The target is transposase IS66 from Salmonella enterica.

Target sequence: MREETVIGPDSCACPDCGQPLRHIRDEISERLDYIPAQFVVKRYVRPQYGCEGCQRVVSGRLPAQIIPKGIPEPGLVAQVLVSKFCDRQPLYHQQQVFARAGVELPVSTLAGWVGTACVWLMPLAELLRTELLSRPVLHADETPL

Starting minibinder sequence: GRREREEERRRKRKEAYRKILKEAGLFDALDDVRHDFDDDDDGDDEEDGAMELLAKVLKNYSHEERVELIMQFLEIALENA

In silico complex, binder last:
Amino acid sequence: MREETVIGPDSCACPDCGQPLRHIRDEISERLDYIPAQFVVKRYVRPQYGCEGCQRVVSGRLPAQIIPKGIPEPGLVAQVLVSKFCDRQPLYHQQQVFARAGVELPVSTLAGWVGTACVWLMPLAELLRTELLSRPVLHADETPL
Amino acid sequence: GRREREEERRRKRKEAYRKILKEAGLFDALDDVRHDFDDDDDGDDEEDGAMELLAKVLKNYSHEERVELIMQFLEIALENA
């Protein structure tokens, strides 16, 4: 992601002769900055509406949740999974990092999210394993007689 | 029946997973992990083994790409549950 700031000269007139200046080219300079990661609370508001005729109450539907009756959105669960399995970051370390950001999530809660998500992702891993095993054998003819 | 509808949901989920795997090039990444494939730890921790395979396939992706892909897979699971 790049943020761009255009910095023009103070005047559009040549300082020597006063004639209008003409754009020639852009000179690009890039500097690296850091924006800290942050938590977002997603708040769903579902107004209830009533029918004056039959007293029926109607409201919108909540989106499905990756953790039933749980707090996390899929993005947070995905972050925990990637840190644990790709970056080898233990859940207790992740808990400490989250606590420094002001979010208290017990290790047992994180472990529950991981377990649930792994069940959901198991068919994906089975697909990959099946595809891997279906590839030709490099050194042997497996054709039966 | 209820079992036939559940099987149809599993099939739709697998089809959606295949689409993302293909678009992201993850089937091509399998050739890089082929010699590292190991199923000698298929005991009572099958779920961690599945994530270890996914982690190997995602090895050459950036952190942001890994999180985005895993998030998409989780969202597919929700849509087809």

All structures and binding effects here are computed predictions, not measurements.

In step 1, Y17->R + F27->W in the binder produces predicted binding about equivalent to that of the parent sequence, meaning the best design so far. In helix 1, Y17 lies against target L124 and hydrogen-bonds to the W120 backbone. Arginine instead reaches target L127 and T130 and forms a salt bridge with E131, which may compensate. In helix 2, W27 still meets target E131 but loses the backbone hydrogen bond to R135. Neither mutation is kept.

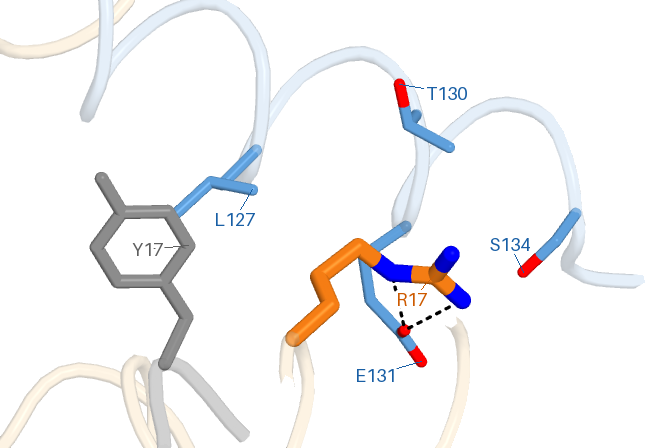
Y17->R near target L127, T130 and E131, with the old side chain overlaid in gray, the new one in orange and target residues in blue. Only one of the repeated predictions is pictured each time, with dashes for its possible hydrogen bonds; the text goes by what most predictions agree on, which may be fewer bonds.

In step 2, the E52->Q + M71->L variant is predicted to bind about as tightly as the parent sequence. Neutral glutamine in helix 3 gives up the salt bridge to target R88, suggesting that this pairing is dispensable. In helix 4, leucine retains methionine's contact with target P74 but not G75. The parent sequence stays.

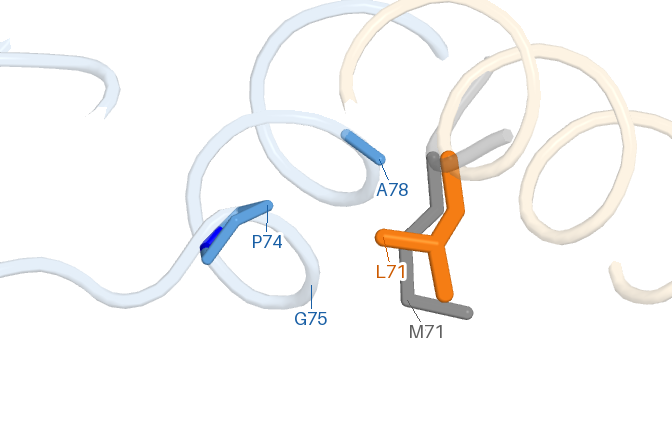
M71->L beside target P74, G75 and A78.

With L21->F + L78->S in step 3, modelled engagement of the target persists essentially unchanged. The larger F21 in helix 1 adds target L127 to its neighbours L124 and L128. In helix 4, L78 rests against target A64, Q65 and I66, whereas serine reaches only I66. A gain could be masking a loss, and the pair is not retained.

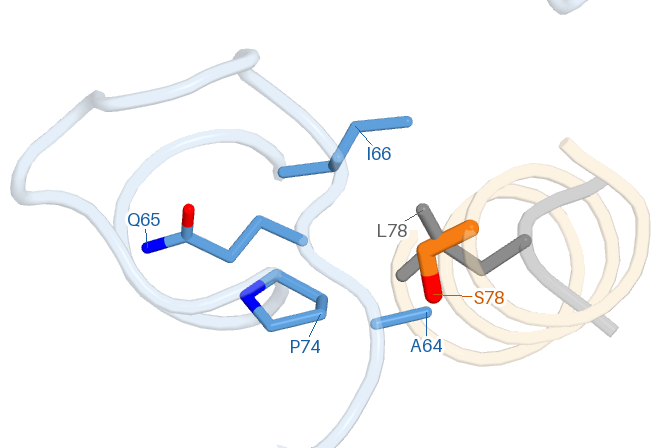
L78->S with target A64, Q65, I66 and P74.

In step 4, F37->L + L78->E produces looser predicted binding than the parent sequence. Binder loop position 37 keeps target L132 but loses R129, while E78 has no stable partner where leucine met target residues 64 to 66. Either change could be responsible, and both are dropped.

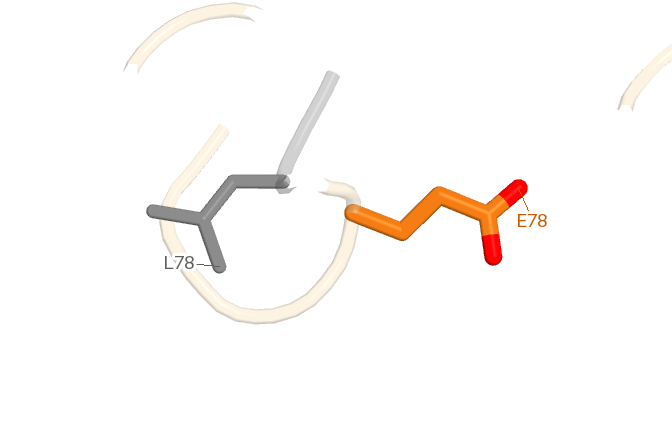
L78->E, with the old binder overlaid on the new pose.

The Y17->H + V67->A variant of step 5 is expected to bind less tightly than the parent sequence. Histidine stays against target L124 but lacks the hydrogen bond to W120. In helix 4, alanine only grazes target A78, Q79 and V82, which valine covers, and binder L74 also loses A78. The smaller side chains plausibly leave the interface underfilled, although their effects cannot be separated. Both are discarded.

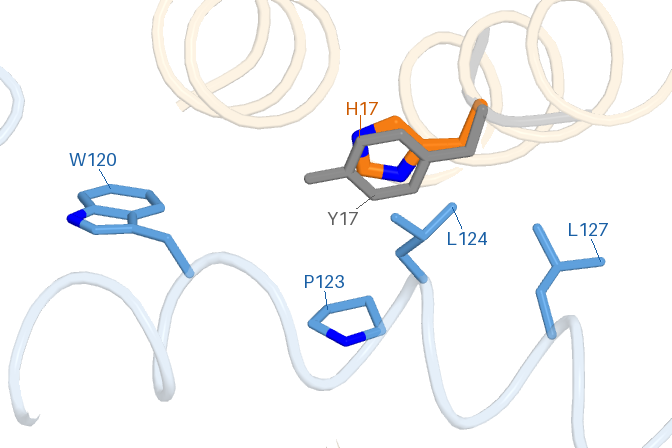
Y17->H near target W120, P123, L124 and L127.

In step 6, predicted engagement by the L53->W + V67->L variant remains about level with the parent sequence. Tryptophan in helix 3 keeps target R129 but loses L128, and L67 keeps target Q79 and V82 but loses A78. The extra bulk seems tolerated without benefit and is not carried forward.

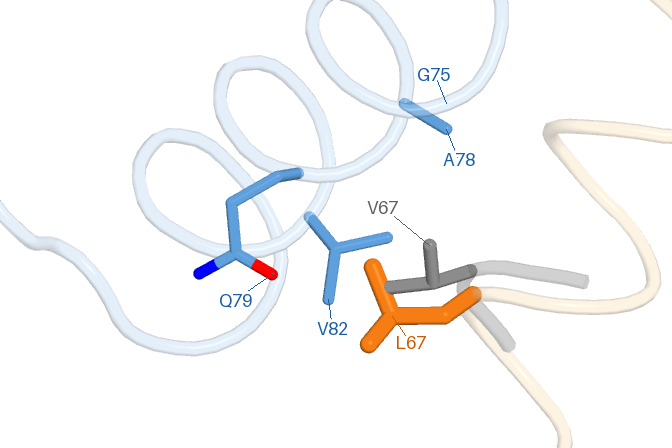
V67->L among target G75, A78, Q79 and V82.

In step 7, A81->Q gives computed binding comparable to that of the parent sequence. The binder's last residue leans on target W120 in either form, so the longer polar side chain finds no new partner. Alanine stays.

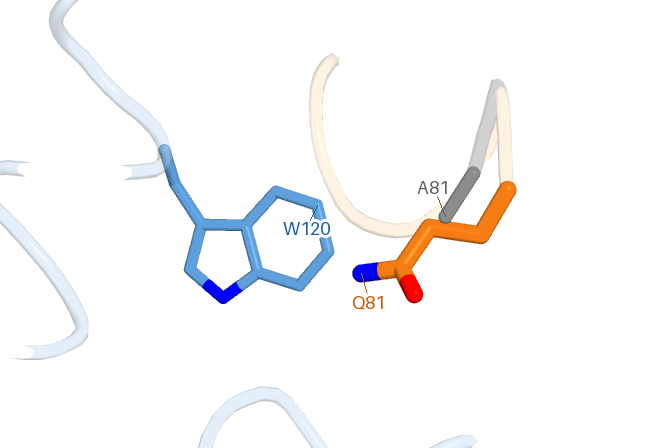
A81->Q next to target W120.

The F27->L variant of step 8 is modelled to bind about as tightly as the parent sequence. Leucine loses the ring's contact with target E131 while preserving the backbone hydrogen bond to R135. An aromatic side chain appears unnecessary here, though F27 remains.

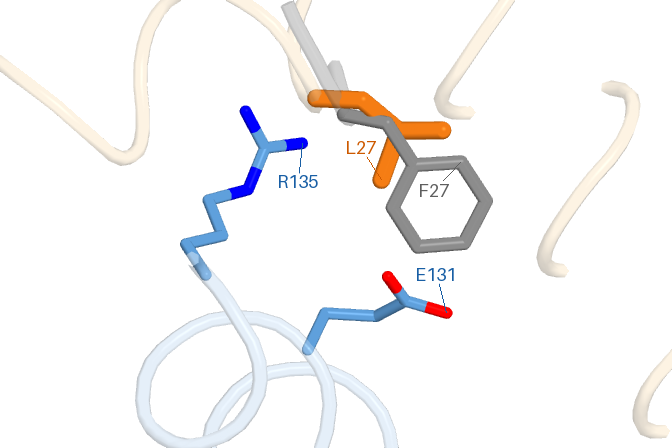
F27->L beside target E131 and R135.

With Y17->F + A55->Y in step 9, predicted engagement holds roughly steady. Removing the hydroxyl at position 17 removes the hydrogen bond to target W120, but the ring lies against P123 and L124, so nonpolar contact may suffice. In helix 3, Y55 meets target F85 and C86, just as alanine does. Neither mutation is adopted.

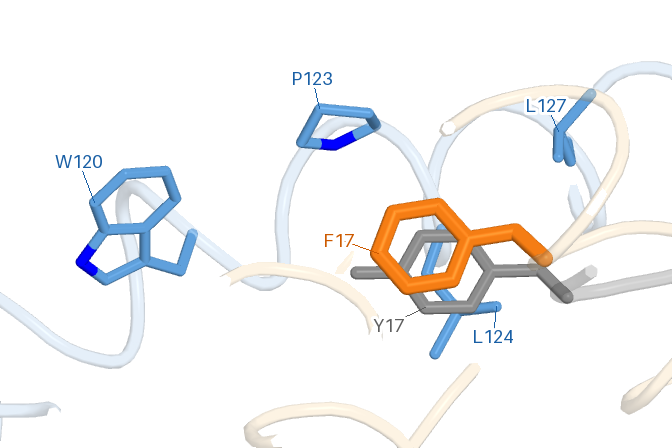
Y17->F with target W120, P123, L124 and L127.

In step 10, M71->T produces tighter predicted binding than the parent sequence. Threonine touches target P74 and G75, as methionine does. Elsewhere, binder A50 gains target L121, and binder E47 loses target C118. A short, less flexible side chain may fit this spot at a lower entropic cost, but the contacts do not clearly explain the gain. T71 enters the parent sequence.

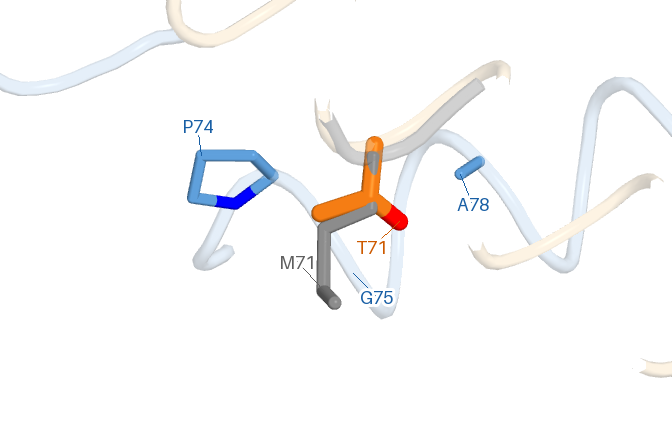
M71->T near target P74, G75 and A78.

In step 11, the D31->Q + V67->F variant is predicted to bind about as tightly as this new parent sequence. Glutamine in helix 2 forfeits the salt bridge to target R135 and only brushes E131. F67 covers target G75, A78 and Q79 but lacks valine's contact with V82. The effects may be small or may cancel, and neither mutation is kept.

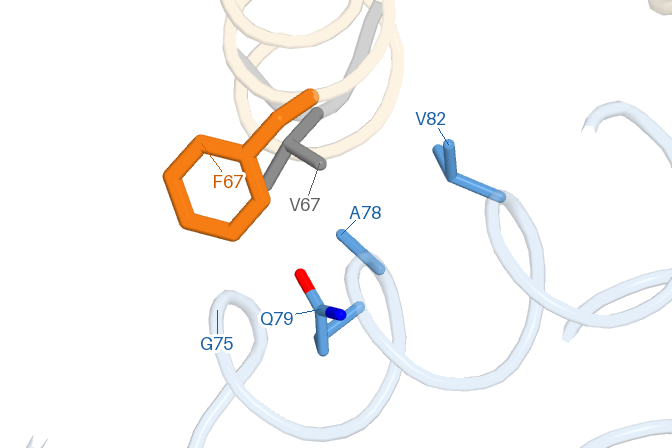
V67->F among target G75, A78, Q79 and V82.

With D48->E in step 12, modelled engagement is essentially unchanged. This helix 3 residue gains a methylene group, keeps its charge and still rests on target F85. The parent sequence retains aspartate at this step.

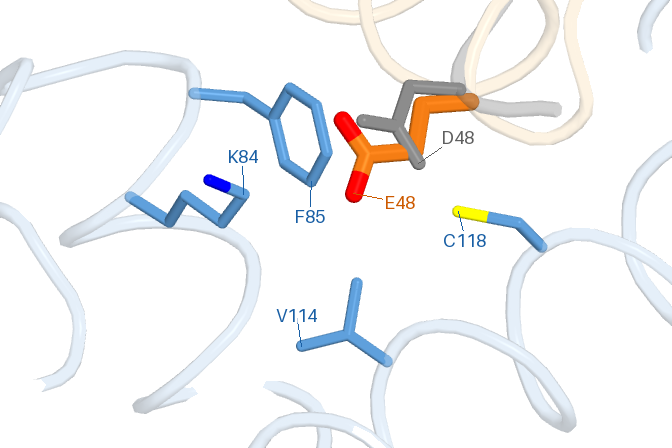
D48->E near target K84, F85, V114 and C118.

In step 13, H35->E + D48->E produces tighter predicted binding than the parent sequence. In helix 2, H35 has no lasting target contact, whereas glutamate reaches L138. Nearby, binder V33 and F37 gain target L132 and L133, respectively, while E48 again lies on target F85. Because D48->E alone makes little difference, the gain probably depends on E35, by itself or together with E48, perhaps through closer seating of helix 2. Both mutations join T71 in the parent sequence.

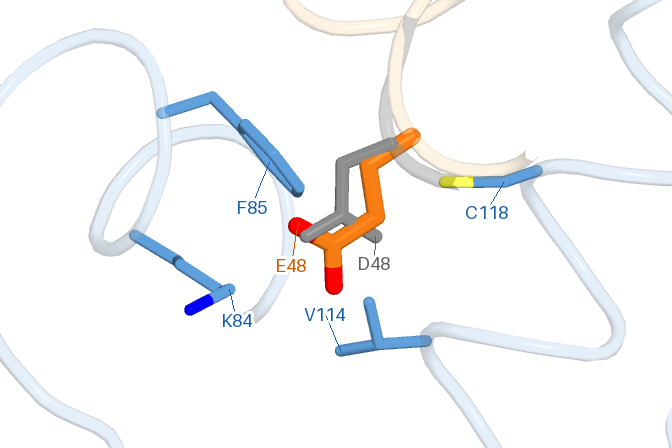
D48->E with target K84, F85, V114 and C118.

The F27->L + L78->E variant of step 14 is predicted to bind far less tightly than the parent sequence. L27 preserves the contacts with target E131 and R135. E78, however, loses target I66 and only skims R61, A64 and Q65, and the binder shifts on the target. The earlier tolerance of F27->L casts suspicion on the glutamate, although this pair does not isolate it. Both are rejected.

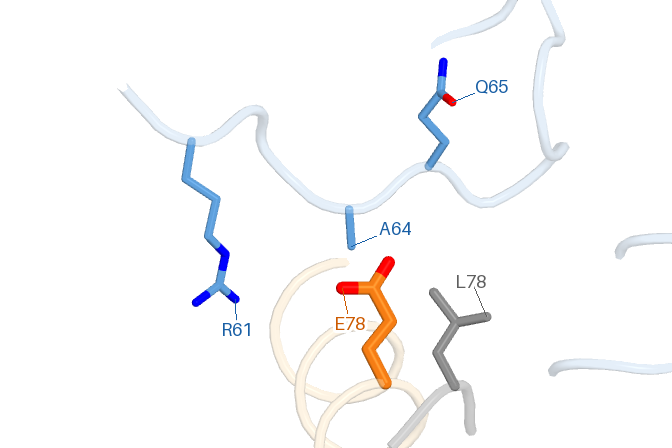
L78->E near target R61, A64 and Q65, with the old binder overlaid on the new pose.

With A50->V + L78->E in step 15, predicted engagement wanes relative to the parent sequence. In helix 3, valine extends alanine's contact with target L121 to M122 and A125. E78 now touches target Q65, I66 and P74, but contact need not be favorable when it brings a charge against nonpolar groups. The parent sequence stands.

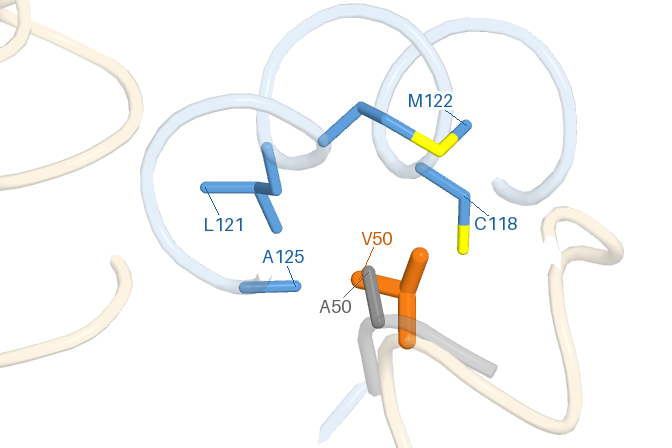
A50->V among target C118, L121, M122 and A125.

In step 16, L78->E alone produces far looser predicted binding than the parent sequence. Glutamate leaves target Q65 and I66 for A64, and the salt bridge between binder R18 and target E131 disappears. Every variant with E78 fares worse, whereas serine is tolerated alongside L21->F. The likely problem is therefore a negative charge beside nonpolar I66, more than the loss of leucine's bulk. L78 stays.

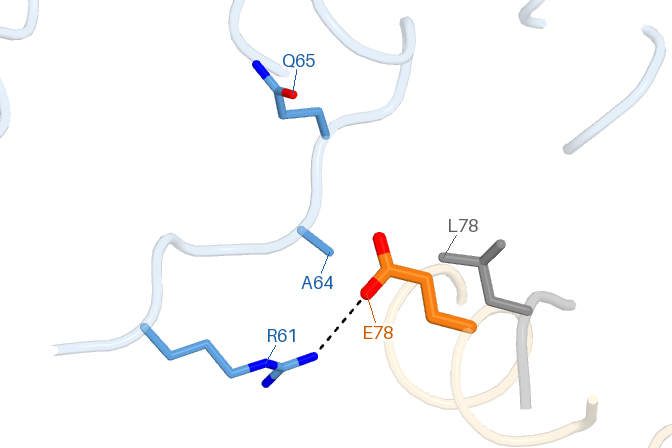
L78->E beside target R61, A64 and Q65, with the old binder superimposed on the new pose.

The best design overall comes from step 13. It carries H35->E + D48->E + M71->T and is predicted to bind more tightly than the starting design, with a confidently modelled interface.

Final sequence: GRREREEERRRKRKEAYRKILKEAGLFDALDDVREDFDDDDDGDDEEEGAMELLAKVLKNYSHEERVELITQFLEIALENA

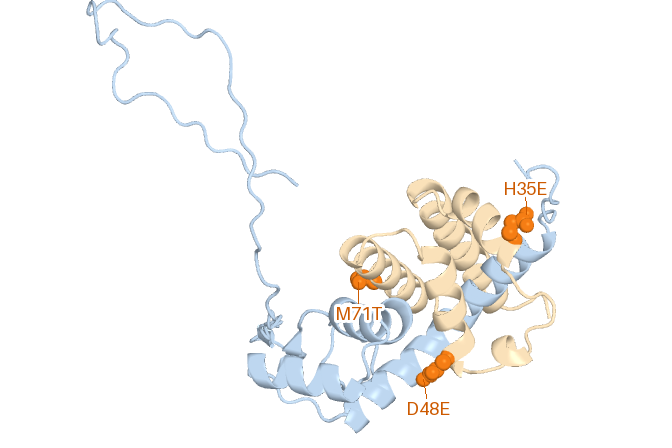
The whole final complex, with the target in pale blue, the binder in pale orange and the side chains of E35, E48 and T71 as orange spheres.

Against this target, the predictions favor a broad nonpolar face with polar contacts around it. Binder Y17, L21, L30, L54 and F73 cover target L124, L128 and L132, while binder M51, V67, I70 and L74 cover target A78, V82, F85 and L121. Binder R18, D31 and R66 pair with the opposite charges of target E131, R135 and D87. Many of these positions are never mutated, so their roles are inferred from the modelled structure.

The clearest preferences in the binder are threonine at 71 against target P74 and G75, glutamate at 35 near target L138 in combination with E48, and an uncharged residue such as leucine at 78. Larger side chains at 21, 53, 55 and 67 bring no predicted gain in the pairs tried. The predictions argue against shrinking positions 17 and 67 together, and most strongly against glutamate at 78.